# Reading a nanobody interface on a monooxygenase-family protein

The surface covered by this nanobody was a largely helical face of an antibiotic biosynthesis monooxygenase family protein from Streptosporangiales. The sequence may represent just one domain.

Target: MIAVTRFTVPAEEAESFTGQARSVLTALETMPGHDGGRLARAMDDQDLWLMITEWEGAGFYRRALSNFEVRMAILPLMTYMINEPGAYEPV

Starting nanobody: EVQLVESGGGLVQPGGSLRLSCAASGRTSGVIIMGWYRQAPGKGRELVAGIVLMGGVIGYADSVKGRFTISRDNAKNTLYLQMNSLRPEDTAVYYCAFIDLKGSPPSVVLTAYWGQGTLVTVSS

Backbone model:
């Protein structure tokens, strides 16, 4: 299962955002069923960022989002988050 | 879906107090995070205070610790921010936000809901 979240981040906030996003990835990395995670910036839009994580299944990702340390790490990122479908199953 | 309406903003002198309210309507059973954010003129929107549900853990920005208190009333679906010892640098539009995690399998969707904001001006 693949989870994708995109963010709009002003250039002057990119360094702070990167640290906050890395904290989320670090928290998720400790959760059962975690199979990988990456943070990337769009090559053609410097304000657009992507976080991608991989999971053994949607249930593992849902349980990870129930963890309070994961939720605390998400708090500062909410202001950048784009509301869109973010859960994918591999084909 | 969740609809959020902030109230309680206004003009106040330095050292004063205000209490912000965020009334939530619609389905809130899937909400996992509630928070207050603010946007000062010419700046980005930043976290002020947040509550993580399923543990009640509260986080504050360093700049407001000891002066601001976040709280909620579950029965009224209302989030509060008590702001004491206000300073000119607290001048901003204050937004409440809820993160909803859709709880019905197989759905795993995070959605952020935002209010329209309430202006707080701290001026001597």
């Amino acid at each position: 299962m693949i989870a994708v979240t995109r963010f709009t981040v002003p250039a002057e906030e990119a360094e702070s955002f990167t640290g906050q996003a890395r904290s989320v990835l670090t928290a998720l990395e400790t959760m059962p069923g975690h199979d990988g995670g990456r943070l990337a910036r769009a090559m053609d839009d410097q304000d657009l960022w992507l976080m991608i994580t991989e999971w053994e299944g949607a249930g593992f990702y849902r349980r990870a989002l129930s963890n309070f340390e994961v939720r605390m790490a998400i708090l500062p990122l909410m202001t950048y988050m784009i509301n869109e479908p973010g859960a994918y199953e591999p084909v | 879906e969740v609809q959020l309406v902030e109230s309680g903003g206004g003009l106040v002198q330095p050292g004063g107090s205000l209490r912000l309210s965020c009334a939530a309507s619609g389905r809130t059973s899937g909400v996992i995070i509630m928070g207050w954010y603010r946007q000062a003129p010419g700046k980005g929107r930043e976290l002020v205070a947040g509550i993580v549900l399923m543990g009640g853990v509260i986080g504050y920005a360093d700049s407001v610790k000891g002066r601001f208190t976040i709280s909620r009333d579950n029965a009224k679906n209302t989030l509060y921010l008590q702001m004491n010892s206000l300073r000119p640098e607290d001048t901003a539009v204050y937004y409440c936000a809820f993160i909803d995690l859709k709880g019905s399998p197989p759905s795993v969707v995070l959605t952020a809901y935002w209010g329209q904001g309430t202006l707080v001006t701290v001026s001597s």

Numbering runs sequentially along each chain, not by an antibody scheme. The binder's CDR3 loop lay against the target's Arg62 and Leu65, its CDR1 and CDR2 against Phe68, Arg71 and Met72, and its framework against Leu75, Pro76, Met78 and Thr79.

All structures and outcomes here were computed, and nothing was measured in a laboratory. Each variant changed the binder and was compared with the parent, the best design up to that point.

## 1. I32Y + V52P + V57T

Ile32 in CDR1 rested on the target's Arg71. In CDR2, Val52 and Val57 covered target Phe68 and Met72, with Val52 also meeting Arg71.

Predicted binding was reduced. Tyr32 gained a hydrogen bond to the target's Leu65 backbone and Pro52 kept its partners, but Thr57 pulled away and binder Leu53 lost its backbone bond to Arg71. A looser CDR2 may have outweighed the gain.

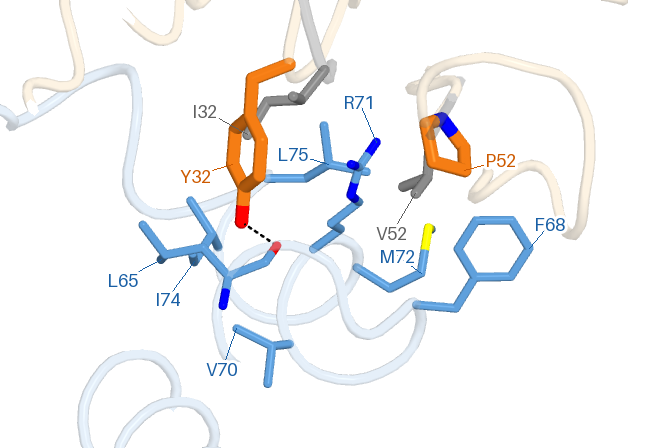
V52P and I32Y near target Leu65, Phe68, Arg71 and Met72, with old side chains gray, new ones orange and target residues blue. These views use one predicted model apiece and draw its polar contacts as dashes; the text follows the consensus of the predictions, so the two can differ.

## 2. G50N + I99V + L110V

Gly50 in CDR2 only grazed target Leu75, while CDR3's Ile99 and Leu110 lay against target Met78 and Leu65, respectively.

The changes were computed to be strongly unfavorable, and no reliable binding arrangement emerged. Shortening two hydrophobic side chains while putting a polar one beside a leucine could have hurt, but there were no contacts to check.

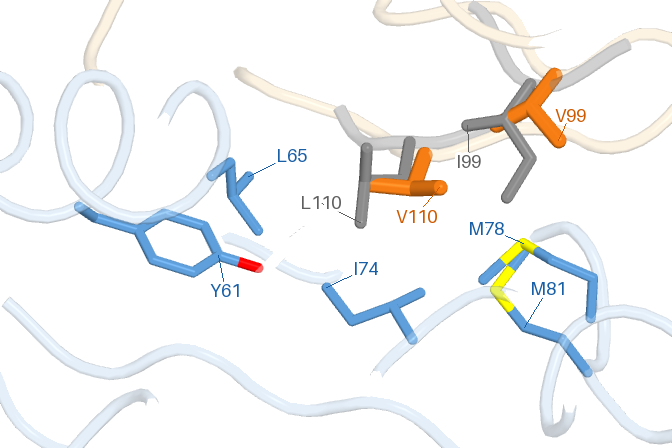
L110V and I99V with target Leu65, Ile74, Met78 and Met81.

## 3. I33F + I58Y + L110F

Ile33 in CDR1 nestled among the target's Arg71, Ile74, Leu75 and Met78. Ile58 in CDR2 skimmed target Met72, and Leu110 met Leu65.

The modelled interaction got much weaker. Phe110 reached additional residues, but Phe33 kept only Leu75, Tyr58 found no stable partner, and several framework contacts vanished. A ring at 33 may have been too bulky to sit against the helix.

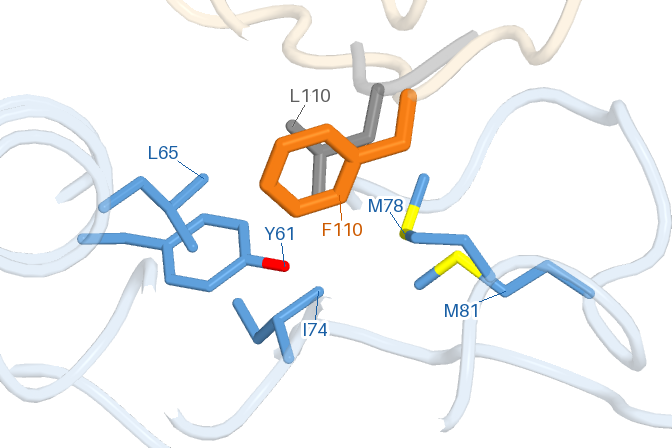
L110F beside target Tyr61, Leu65, Ile74 and Met81.

## 4. M54F + L101Y + G103K

Met54 in CDR2 brushed target Arg71. In CDR3, Leu101 lay at the fringe of target Arg62 and Leu65, and the Gly103 backbone hydrogen-bonded to Arg62.

This variant was predicted to diminish binding. Neither new ring made much contact, Lys103 had no lasting partner, and binder Pro105 and Ser107 also let go of Arg62. A positive charge near that arginine plausibly unsettled the loop.

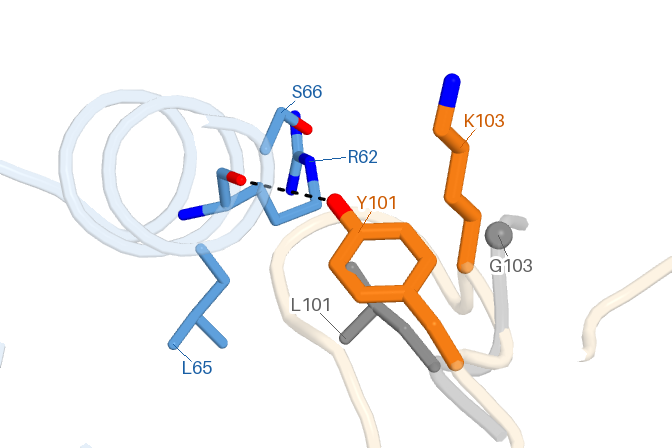
L101Y and G103K near target Arg62, Leu65 and Ser66.

## 5. L53I + V108D + A112P

The backbones of Leu53 and CDR3's Ala112 bonded to target Arg71 and Asn83, respectively. Val108, also in CDR3, sat against target Ala58, Tyr61 and Arg62.

Predicted binding fell sharply. Asp108 formed a salt bridge with Arg62 but left Ala58 and Tyr61. The backbone bonds at 53 and 112 disappeared, as did binder Ser107's bond to Arg62. One ion pair apparently could not repay these losses, and proline has no backbone NH to donate.

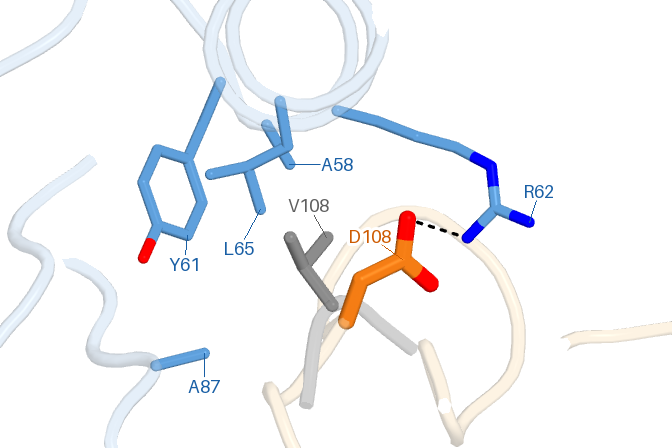
V108D with target Ala58, Tyr61 and Arg62.

## 6. K102Y + P105E + V108Q

All three CDR3 residues engaged the target's Arg62: Lys102 through its backbone, Pro105 and Val108 through packing.

The combination was expected to hurt. Tyr102 leaned on Arg62, Glu105 had no consistent contact, and Gln108 moved to target Pro85. Binder Ser107 traded Arg62 for backbone bonds with target Gly86 and Ala87, suggesting that the loop had slipped into a less favorable position.

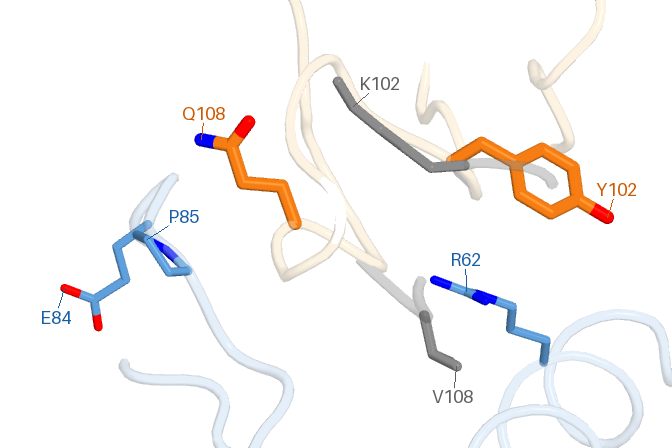
V108Q and K102Y near target Arg62, Glu84 and Pro85, with the old binder laid onto the new pose.

## 7. I32Y + G103D + A112L

Ile32 touched target Arg71, while the backbones of Gly103 and Ala112 bonded to target Arg62 and Asn83.

Predicted binding was essentially unchanged, so the parent stayed. Tyr32 again bonded to the target's Leu65 backbone, and Leu112 added packing against Asn83. However, Asp103 hardly reached Arg62, and binder Arg45 and Leu53 each lost a hydrogen bond. Gains and losses seemed to cancel.

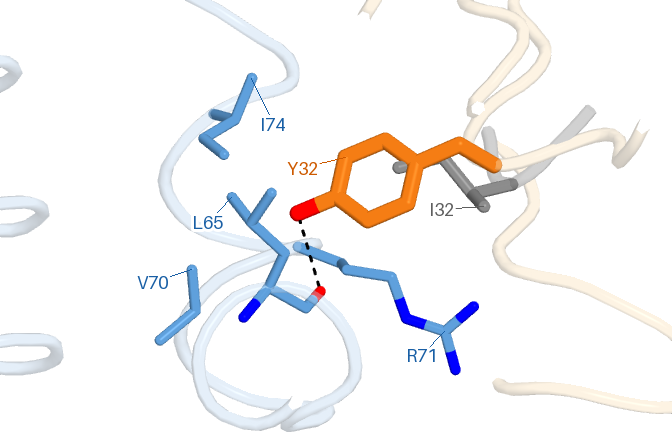
I32Y among target Leu65, Arg71 and Ile74.

## 8. I33V + G50I + L53M

Ile33 spanned target Arg71, Ile74, Leu75 and Met78. Gly50 sat just off Leu75, and Leu53 made its backbone bond to Arg71.

A large loss of binding was predicted. Ile50 now pressed against Leu75, but Val33 retained only that residue, Met53 lost the bond, and binder Tyr37, Leu47 and Val52 each shed a contact. A side chain at 50 may have propped the surfaces apart.

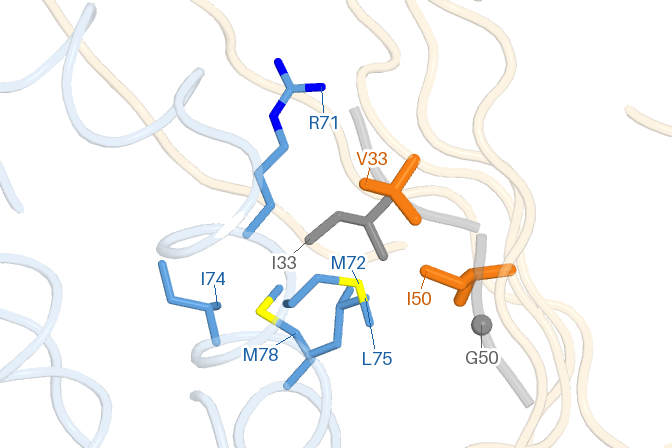
I33V and G50I facing target Arg71, Ile74, Leu75 and Met78.

## 9. I33P + G50R + I58L

Ile33 supplied broad packing around target Leu75, whereas Gly50 and Ile58 had only glancing contact with target Leu75 and Met72.

The modelled interaction weakened severely, and the binder could not be placed with confidence. Proline may have distorted the backbone, or arginine may have crowded Leu75, but the causes could not be separated.

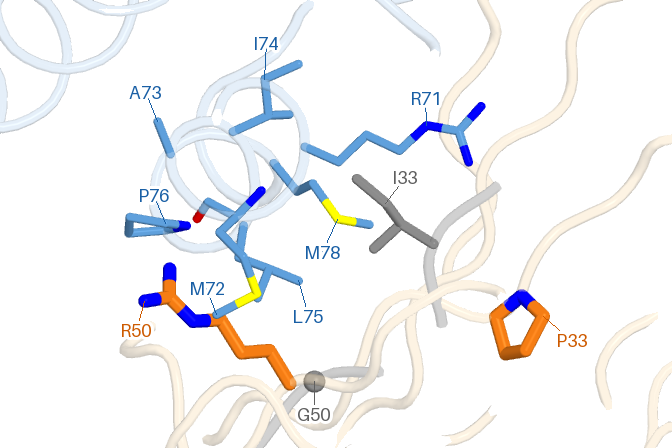
I33P and G50R near target Met72, Leu75 and Met78, with the variant laid onto the earlier design's pose.

## 10. G59F + L101H + G103S

Gly59 in CDR2 lay at the edge of target Met72. Leu101 lightly touched target Arg62 and Leu65, and Gly103 bonded to Arg62.

The result was computed to be unfavorable, although all three new side chains found partners: Met72 and Leu75 for Phe59, Arg62 and Leu65 for His101, and Arg62 for Ser103. Hydrogen bonds from binder positions 45, 53 and 103 were lost, so the extra packing may have displaced better interactions.

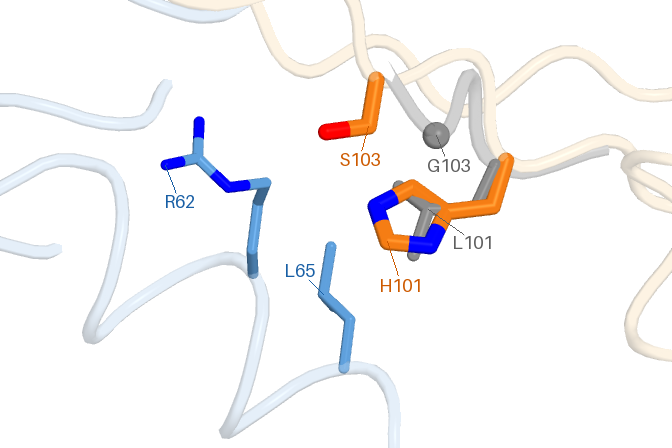
L101H and G103S beside target Arg62 and Leu65.

## 11. M54D + V57R + A112V

Met54 scarcely met target Arg71, Val57 covered target Phe68 and Met72, and the Ala112 backbone bonded to target Asn83.

These changes were predicted to boost binding greatly, and the variant became the parent. Asp54 and Arg57 both lay against Phe68, and Arg57 formed a salt bridge with target Glu69. Val112 kept the Asn83 bond and reached target Met81, as did binder Ile99. Better charge pairing and added hydrophobic contact could both have contributed, though no change was tested alone.

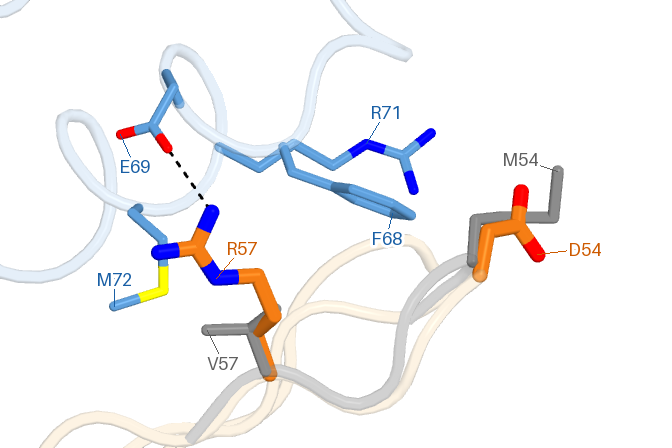
V57R and M54D with target Phe68, Glu69, Arg71 and Met72.

## 12. F98H + L101W + L110I

Phe98 in CDR3 was marginally in contact with target Met78. In the new parent, Leu101 rested on target Arg62 and Leu65, and Leu110 on Leu65.

Predicted binding declined. His98 stayed peripheral and Trp101 kept the same partners, while Ile110 only skimmed Leu65. Despite small gains elsewhere, isoleucine's earlier branching may have fitted this site less well than leucine.

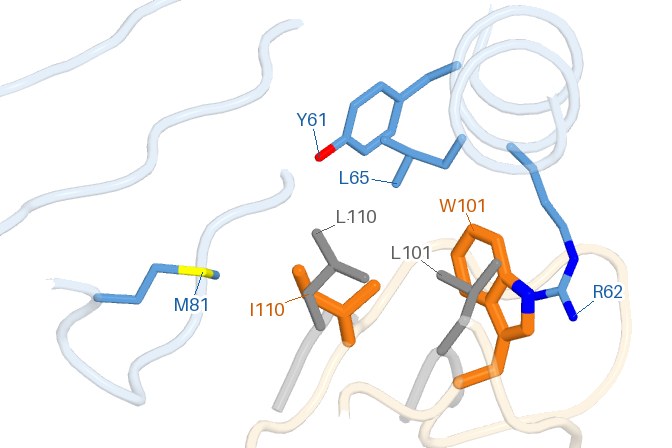
L101W and L110I near target Arg62, Leu65 and Met81.

## 13. I32L + G50S + I99W

Ile32 met target Arg71, Gly50 grazed Leu75, and Ile99 lay against the target's Met78 and Met81.

The variant was expected to hurt considerably. Leu32 added a backbone bond to Arg71, Ser50 contacted Leu75, and Trp99 spread to target Leu65, Arg71 and Ile74 but left Met81. Binder Ile33, Arg45 and Leu47 each lost a contact, consistent with added bulk at 50 or 99 disturbing the fit.

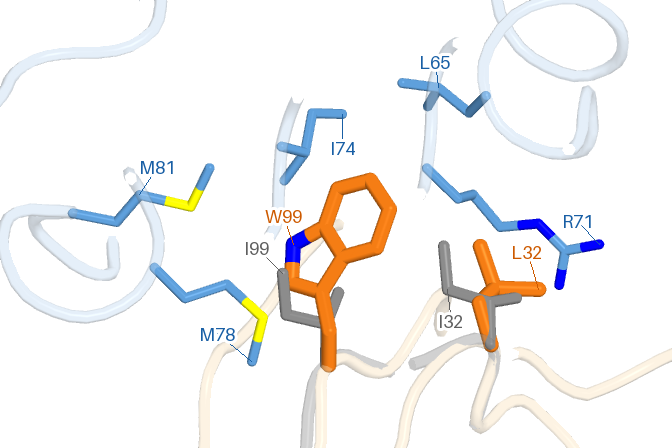
I99W and I32L among target Leu65, Arg71, Ile74 and Met78.

## 14. I33V + G55D + I99L

Ile33 touched target Arg71, Ile74, Leu75 and Met78. Gly55 in CDR2 hovered near target Phe68, and Ile99 met both Met78 and Met81.

The modelled interaction got stronger, and this variant was carried forward as the parent. Val33 gave up only Ile74, Asp55 settled against Phe68, and Leu99 kept both methionines. The added Phe68 contact may have helped. Since I33V also appeared in variant 8, the loss there probably depended on its companion changes.

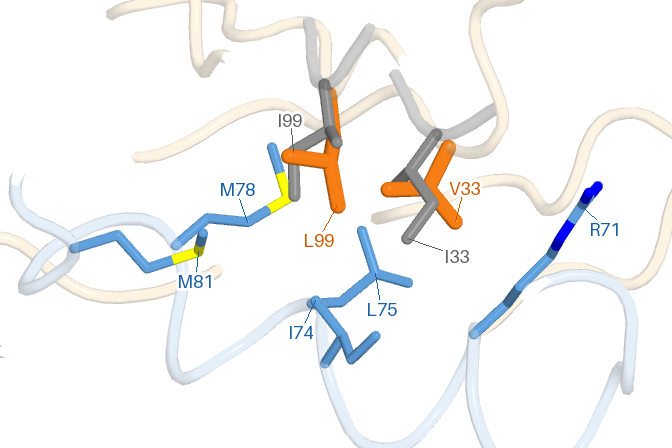
I33V and I99L against target Arg71, Leu75, Met78 and Met81.

## 15. V52Y + G59W + T111S

Val52 sat among target Phe68, Arg71 and Met72. Gly59 and CDR3's Thr111 made slight contact with target Met72 and Asn83, respectively.

Predicted binding was greatly reduced. Tyr52 extended to target Leu75, Trp59 found no steady partner, and Ser111 remained marginal. Binder Val33, Arg45 and Asp55 lost contacts, suggesting that the larger CDR2 side chains had pushed their neighbors out of place.

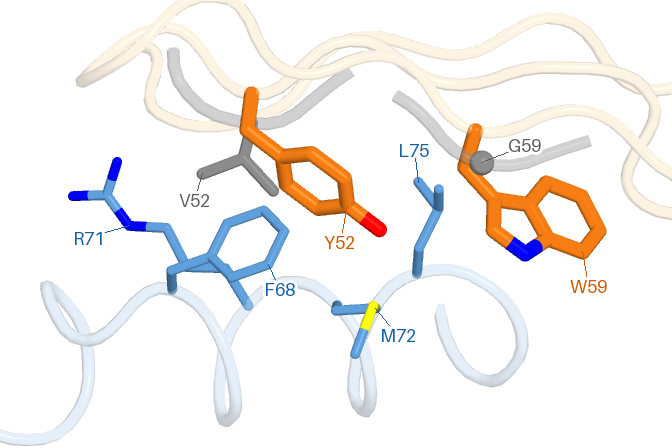
V52Y and G59W near target Phe68, Arg71, Met72 and Leu75.

## 16. I32Y + A97M + P105E

Ile32 leaned on target Arg71, Ala97 at the base of CDR3 just reached target Met78, and Pro105 rested on target Arg62.

The set was computed to be highly unfavorable. Tyr32 bonded to the target's Leu65 backbone, and Glu105 left Arg62 for a salt bridge with target Arg63. Met97 contacted Met78 while binder Val33 and Tyr37 lost it, so the longer side chain may have crowded out existing packing.

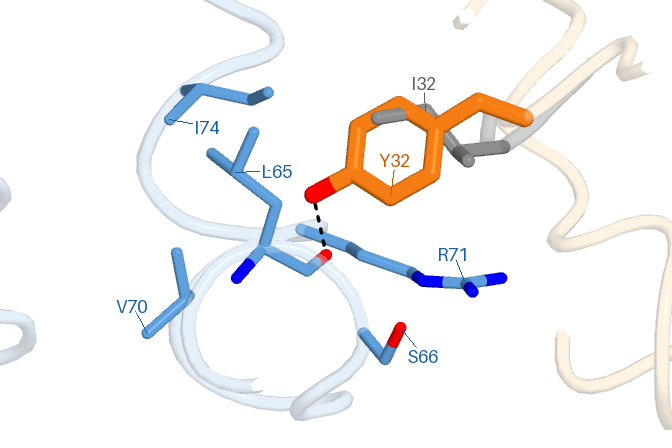
I32Y with target Leu65, Arg71 and Ile74.

## 17. D54S + R57L + L110Y

In this parent's model, Asp54 formed a salt bridge with target Arg71, Arg57 lay across target Phe68 and Met72, and Leu110 met Leu65.

The changes were predicted to diminish binding. Ser54 offered Arg71 a neutral hydrogen bond, Leu57 kept the packing, and Tyr110 reached target Thr5 and Met81. Binder Tyr37, Asp55 and Leu99 each lost a contact. Removing the CDR2 charges or enlarging position 110 could explain the decline.

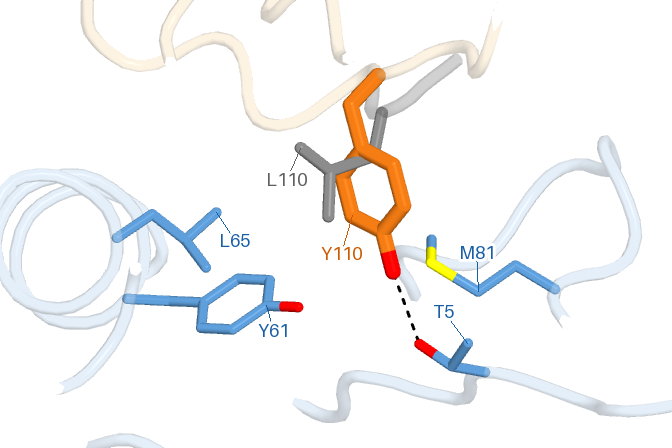
L110Y beside target Thr5, Tyr61, Leu65 and Met81.

## What the predictions favor

The best design was variant 14, carrying I33V + M54D + G55D + V57R + I99L + A112V. Its interface was modelled with confidence, and its predicted binding was far better than the starting nanobody's.

Final nanobody: EVQLVESGGGLVQPGGSLRLSCAASGRTSGVIVMGWYRQAPGKGRELVAGIVLDDGRIGYADSVKGRFTISRDNAKNTLYLQMNSLRPEDTAVYYCAFLDLKGSPPSVVLTVYWGQGTLVTVSS

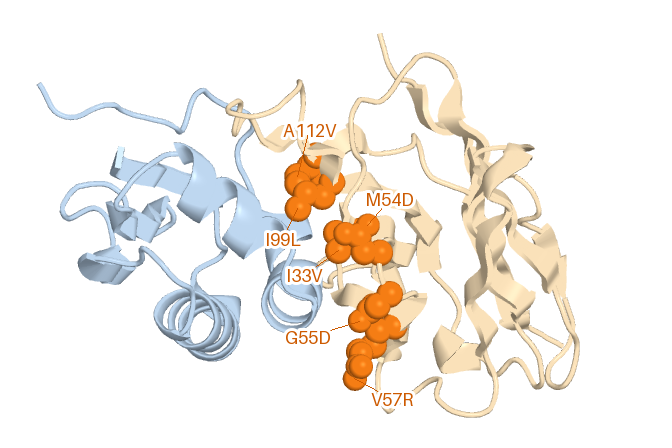
The whole final complex, with the target pale blue, the binder pale orange and side chains that differ from the start as orange spheres.

Because changes came in groups, preferences at single positions remain inferences. The predictions favored modest aliphatic side chains against the target's hydrophobic patch: Val33 at Leu75 and Met78, Leu99 and Val112 at Met78 and Met81, Val52 at Phe68 and Met72, and Leu110 at Leu65. The binder's framework residues Tyr37, Arg45, Leu47 and Trp114 completed the hold from Leu75 to Thr79.

Charge was favored in CDR2, with Asp54 near target Arg71, and Asp55 and Arg57 beside Phe68. Target Arg62 was best served by backbone bonds from binder Gly103 and Ser107, with packing from Leu101, Pro105 and Val108. Target Asn83 took a backbone bond from binder position 112.

The predictions argued against replacing binder Gly50, since every variant that did so fared much worse. They also disfavored large rings at 33, 52, 59, 99, 101 and 110, polar replacements at 105 and 108, and new contacts made at the expense of established packing and backbone hydrogen bonds.